The target was a PAP2 family phosphatase from Actinomycetota. Its site was a largely helical surface with many nonpolar side chains, bordered by loops carrying charged residues.

Target sequence: MRPRTRHTDDNLPTWVDRFDDLVDRGWGRALRGRPVADRVFYLASELGDFSLIWHLMGTAQGLRSDADAKATTRLAAVLLGESLLVNQGIKRLVKRPRPRPTEPRPHELRKPLTSSFPSGHSSSAFTAAGVLSARDPAWSPLFYGVAVLVATSRVHVQVHHASDVIVGAALGAVFARVAIRQWPLPPRP

Starting minibinder, 67 residues: QLFSPHQKLFLLFLASQMRKFAKAHLKDNDDDAAADDGDEEEYERRRRAREGIIRAGTRIVTIVKLN

Computed backbone of the complex, before any changes:
Amino acid sequence: MRPRTRHTDDNLPTWVDRFDDLVDRGWGRALRGRPVADRVFYLASELGDFSLIWHLMGTAQGLRSDADAKATTRLAAVLLGESLLVNQGIKRLVKRPRPRPTEPRPHELRKPLTSSFPSGHSSSAFTAAGVLSARDPAWSPLFYGVAVLVATSRVHVQVHHASDVIVGAALGAVFARVAIRQWPLPPRP
Amino acid sequence: QLFSPHQKLFLLFLASQMRKFAKAHLKDNDDDAAADDGDEEEYERRRRAREGIIRAGTRIVTIVKLN
């Protein structure tokens, strides 16, 4: 029988809390405290706030042509809908405390006041990567690479558990697929 | 006319998000993370970057309105 973790009252199964603790310890041993890693992940986490990095990427895409501009309008609308679903929907139904940092933070970080579950940065990152890739599939490795960076940054900075990030990524990927089907546009030639 | 209607729309939205982003990172009353940094030089770098983001957002609005 596994011992109880301090996350057992967060409405999630105990094995989830143990998985999250394992990932957090492994991540901390590998990456936290390294100056370059800290700078990269804290920057990625910050640029994910309000989906700023995704709107910047979409704007760069949309300035190329009117057809691209339609795709950028779709991205902005889909990210708004995703944010409402996650932040006004799912987070209100599932109350999960966020992790406590294990050491003083090396860089400034915006403090979230909402539920830890699921990660909004992660869901918006994978929504954006999917929608950007639908218009511009040649750049998919960049979009998903940045999405992974933004999503995993939330584990690095200890504001989300690994399971929050994983579920967020899955929800975001699904939301992108639904949005593209409901609002089709041709891919870039 | 410099921008299409779709381009005007997302540029104004981007400018709004940029200003919201910069202002949210200036929340003074609840920002224990800024106190934890303790690095005065990093604080000034971040403040200048936030001011630059606000100015860029304002410039975008002006350019869009002038067409």

All structures and binding effects here were computed and would need experiments to confirm them. The binder's first helix lay along the site, running from target Ala69 and Thr73, past His55, to Phe50 and Arg110. Each variant was made from the incumbent, the best design at that point, and compared with it.

A33M replaced a first-helix alanine that had no steady target contact. Predicted standing against the incumbent: level. Met33 only grazed target Glu108, probably too lightly to matter, and the swap was not kept.

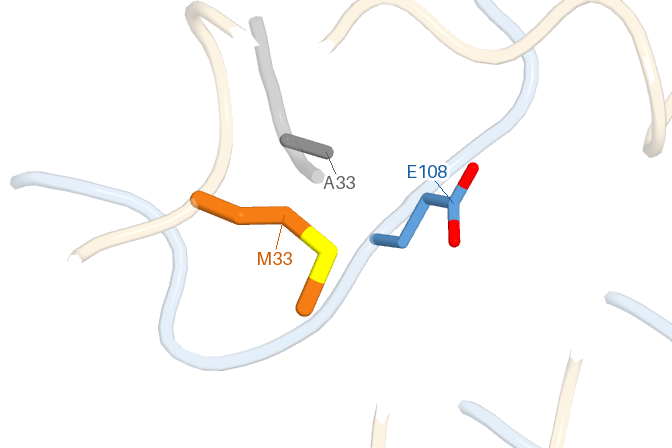
A33M beside target Glu108, with the old binder laid onto the new pose, the old side chain gray, the new one orange and the target residue blue. In every panel, a dashed line is a polar contact in that particular model; a bond that most other predictions lack is treated as absent in the text.

H6D, Q17T and F21L came together. Binder His6 had rested on target Ala69, Lys70 and Thr73; Gln17 had hydrogen-bonded to the Phe50 backbone and touched His55; Phe21 had met Glu46, Asp49, Phe50 and Leu52. Once these swaps were in, predicted affinity was far lower. No reliable pose emerged, so the loss could not be traced to any one swap, and all were dropped.

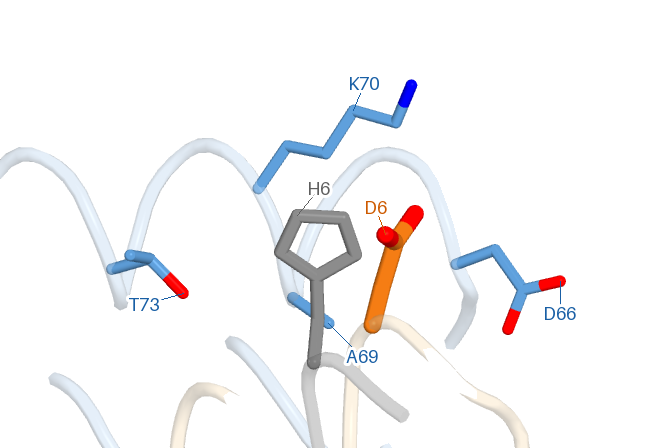
H6D with target Asp66, Ala69, Lys70 and Thr73.

S4E changed a binder loop serine that hydrogen-bonded to target Asp66. Carrying it, the design was predicted to bind more weakly than the incumbent. Glu4 put a negative charge near Asp66, and repulsion in place of a hydrogen bond likely outweighed a new contact between binder Asp28 and target Arg110. Ser4 stayed.

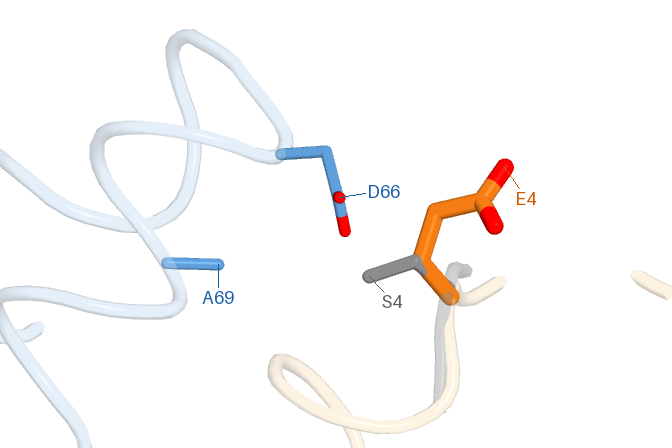
S4E with target Asp66 and Ala69.

F13I and D32A altered the first helix, where Phe13 lay against target His55 and Ala76 and Asp32 formed a salt bridge with target Lys111. The pair outperformed the incumbent in prediction and was carried forward. Ile13 kept only Ala76, Ala32 had no steady partner, and binder His6 gained a hydrogen bond to target Thr73. A smaller residue at 13 may have let the helix settle, but neither swap was tested alone.

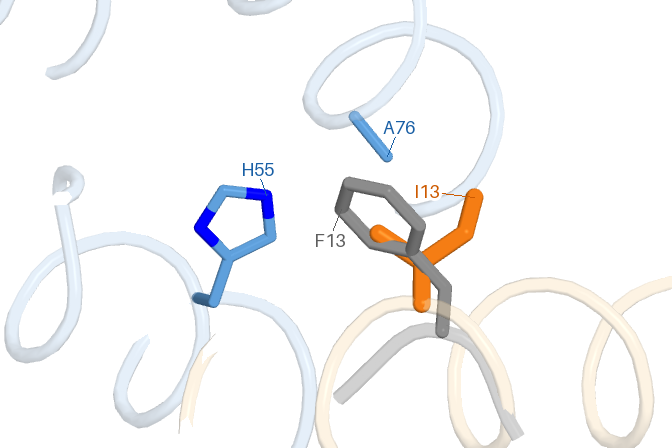
F13I with target His55 and Ala76.

Q17M and A24Y involved two binder residues around target Phe50: Gln17 bonded to its backbone while touching His55, and Ala24 sat against it. With both swaps in, computed affinity was essentially unchanged, and the incumbent stayed. Met17 touched Phe50 and His55 without the hydrogen bond, while Tyr24 contacted Phe50 and Arg110 and hydrogen-bonded to the latter. A loss and a gain may have cancelled.

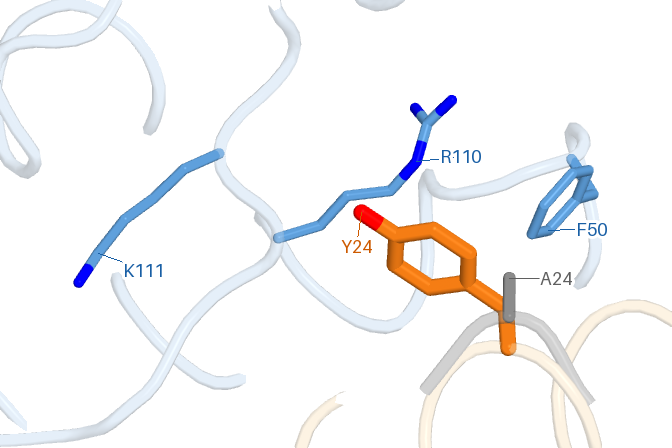
A24Y with target Phe50, Arg110 and Lys111.

K20W and D28Q replaced a first-helix lysine lying on target Phe50 and an aspartate salt-bridged to target Arg110. This variant was modelled as a weaker binder and set aside. Trp20 still met Phe50, and Gln28 leaned on Arg110 and hydrogen-bonded to the backbone of Leu109 and Arg110. The bulky indole or the lost charge pair could have been responsible; the contacts did not settle which.

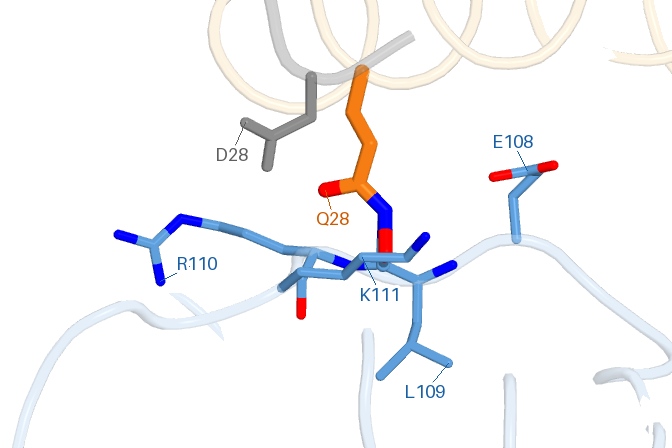
D28Q with target Glu108, Leu109, Arg110 and Lys111.

H25K changed a first-helix histidine that touched target Glu46 and Arg110 and hydrogen-bonded to Asp49. Predicted standing: a match for the incumbent, which remained. Lys25 formed salt bridges with both acids but also sat near the positive Arg110, which plausibly offset the attraction.

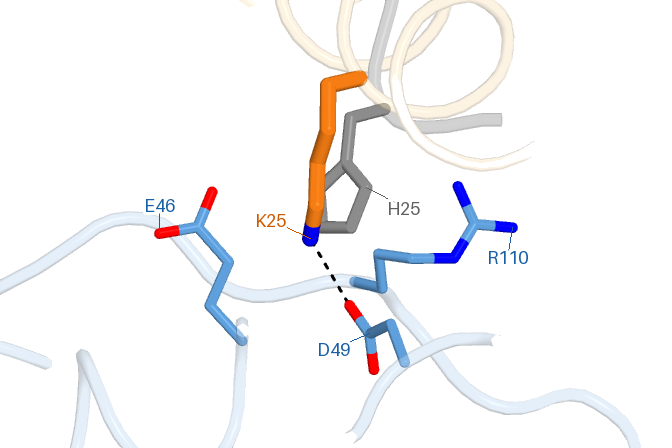
H25K with target Glu46, Asp49 and Arg110.

F3L, K20H and F21S were combined. Binder Phe3 had brushed target Leu63 from a loop, Lys20 had touched Phe50, and Phe21 had covered Glu46, Asp49, Phe50 and Leu52. Once all three were in, expected affinity was about the same, and none was kept. Leu3 had no steady contact, His20 grazed Phe50, and Ser21 retained only Phe50. New contacts may have compensated: binder Met18 reached target Leu52, while binder Asn29 and Arg50 engaged target Glu108.

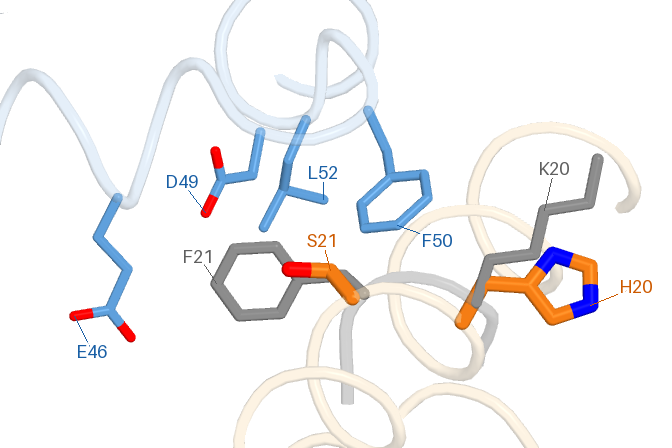
F21S and K20H with target Glu46, Asp49, Phe50 and Leu52.

H6L and Q17F put nonpolar side chains where binder His6 bonded to target Thr73, alongside Ala69 and Lys70, and where Gln17 bonded to the Phe50 backbone, alongside His55. Carrying them, the binder was predicted to be far weaker, and both were dropped. Leu6 kept Ala69 and Lys70, and Phe17 kept Phe50 and His55, but both hydrogen bonds vanished. Binder Gln7 also shifted from target Ala69 to Leu63, which binder Leu11 now touched. Since Met17 had been tolerated alongside Tyr24, the loss of His6 or the bulk of Phe17 seemed the likelier cause.

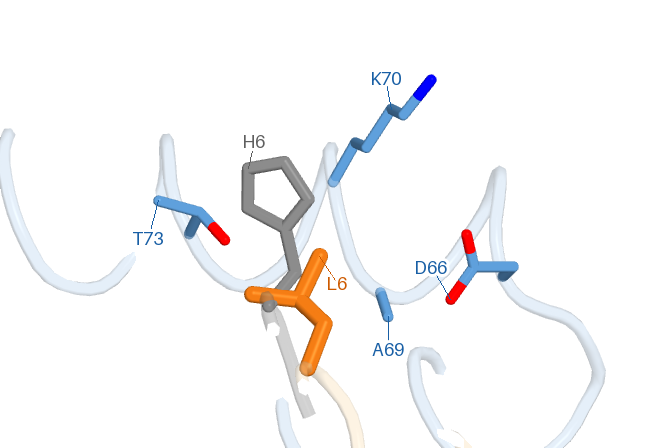
H6L with target Asp66, Ala69, Lys70 and Thr73.

Q7W replaced a glutamine early in the first helix that hydrogen-bonded to the backbone of target Gly62 and touched Ala69. Computed standing: far below the incumbent, so Gln7 stayed. The variant could not be placed with confidence. Tryptophan was probably too large for such a close approach to the target backbone, and unable to reproduce the bond.

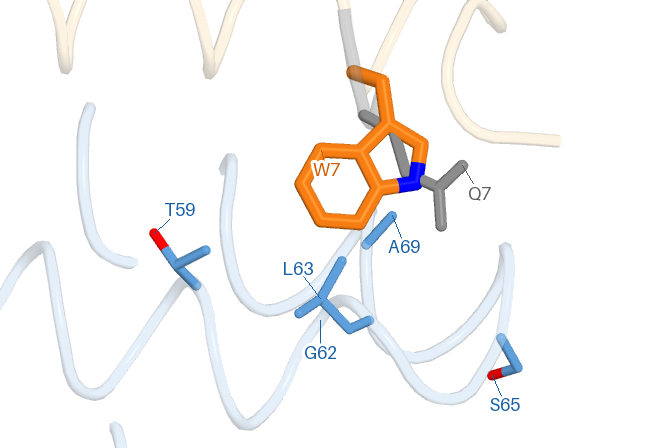
Q7W with target Thr59, Gly62, Leu63, Ser65 and Ala69.

D28V exchanged the aspartate paired with target Arg110 for a small branched side chain. Once it was in, predicted affinity was higher, and the variant became the incumbent. Val28 nestled against target Leu109 and Arg110, and binder Ala32 reached target Glu108. Despite its charges, this loop apparently offered enough hydrocarbon surface to favor nonpolar contact over a salt bridge, which competes with water.

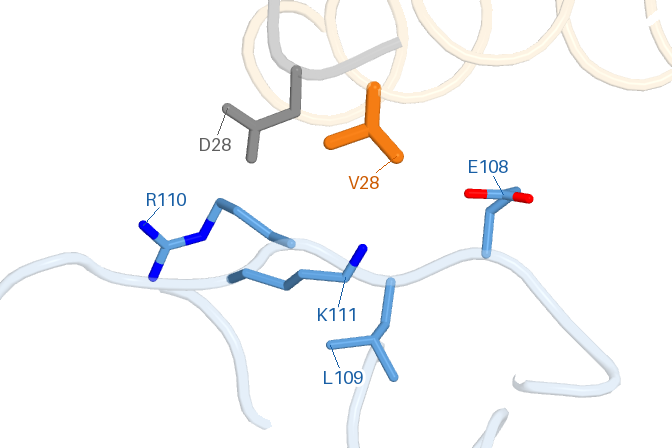
D28V with target Glu108, Leu109, Arg110 and Lys111.

A24L enlarged the alanine resting on target Phe50. With it, the binder was expected to be weaker, and Ala24 stayed. Leu24 touched target Asp49, Phe50 and Arg110, and binder Phe21 gained target Leu47, so more contact did not help. Size alone seemed an unlikely cause, given the earlier Tyr24 variant; leucine may have shielded charged groups without offering a hydrogen bond.

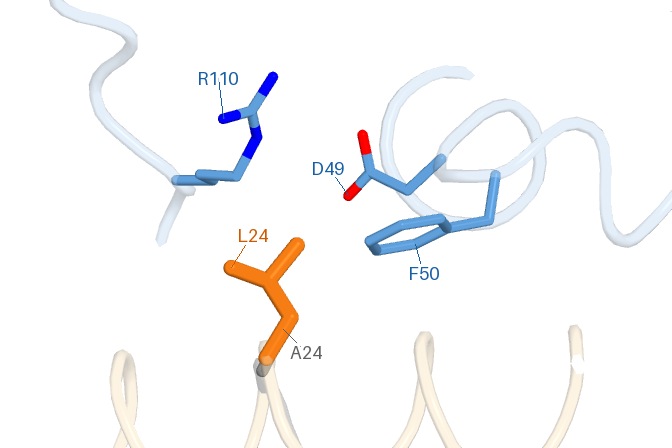
A24L with target Asp49, Phe50 and Arg110.

K20L removed the charge from the binder side chain lying on target Phe50. In prediction it matched the incumbent, and it was not adopted. Leu20 kept that contact, suggesting that either aliphatic chain could serve. Binder Phe3 left target Leu63, and binder Phe10 moved from target His55 and Gly58 toward Gly62, Leu63 and Ala69, with no evident net effect.

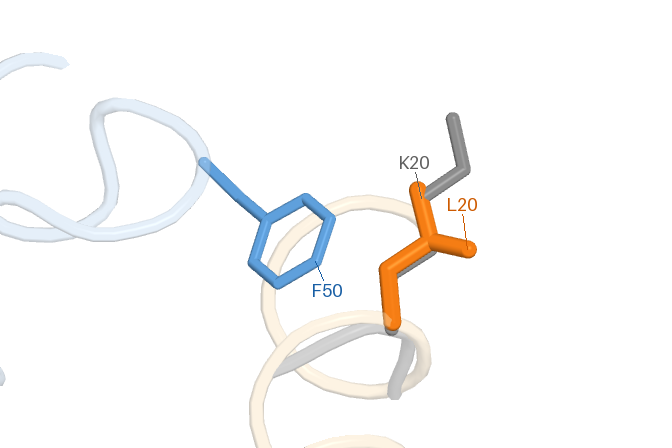
K20L with target Phe50.

R50H changed a second-helix arginine salt-bridged to target Glu46. With the swap in, modelled affinity hardly moved, and the incumbent held. Binder His50 had no steady target contact, so the bridge appeared dispensable. Binder Phe10 again shifted toward target Gly62, Leu63 and Ala69.

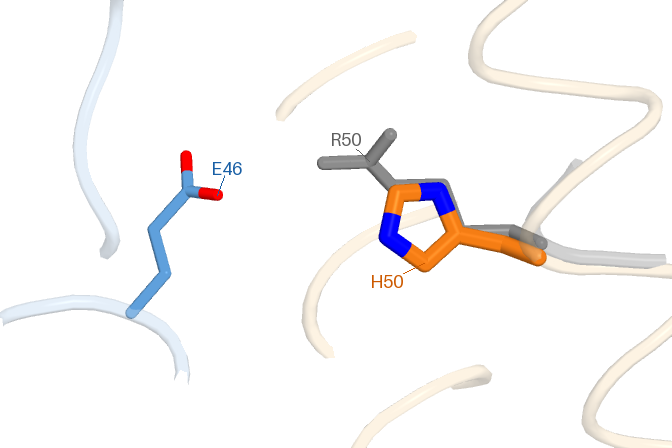
R50H with target Glu46.

D36G, R50F and I54D changed that same Glu46-bound arginine and two binder residues without steady target contacts, loop Asp36 and second-helix Ile54. Carrying these, the binder was predicted to be stronger, and it became the incumbent. Binder Phe50 only skimmed target Glu46, while Gly36 and Asp54 stayed off the target. Binder Phe10 shifted just as it had with R50H, which brought no gain. The contacts therefore did not explain the improvement, and no single swap could be credited.

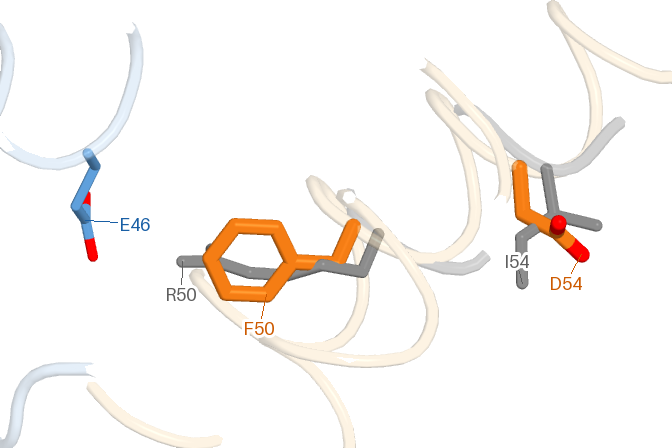
R50F and I54D with target Glu46.

That variant was the best overall. It carried F13I, D28V, D32A, D36G, R50F and I54D, had a confidently modelled interface, and was predicted to bind far better than the start.

Final sequence: QLFSPHQKLFLLILASQMRKFAKAHLKVNDDAAAAGDGDEEEYERRRRAFEGIDRAGTRIVTIVKLN

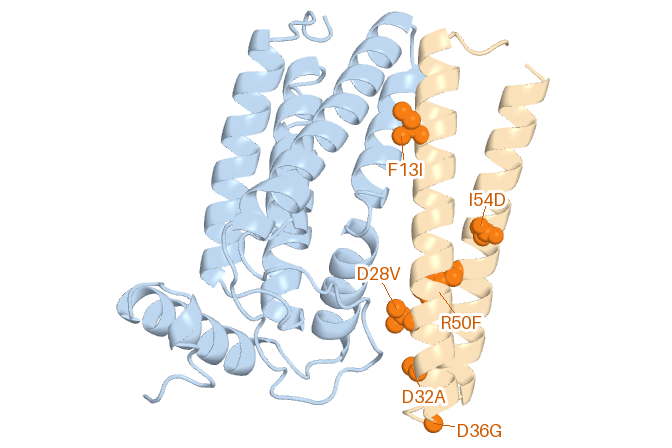
The final complex, with the target pale blue, the binder pale orange and side chains that differ from the start as orange spheres.

The predictions favored a binder helix with a nonpolar middle: Phe10, Ile13, Leu14 and Met18 against the target surface spanning Leu52 to Ala76. Polar side chains supplied hydrogen bonds, from binder His6 to target Thr73, Gln7 to the Gly62 backbone and Gln17 to the Phe50 backbone. Farther along, they favored alanine over leucine at binder position 24, and a compact nonpolar residue at 28 against target Leu109 and Arg110. Binder positions 20, 25 and 50 were more forgiving, and even the broadly contacting Phe21 was replaceable in one combination. They argued against an acid facing target Asp66, a bulky ring at binder position 7, and replacing His6 and Gln17 together.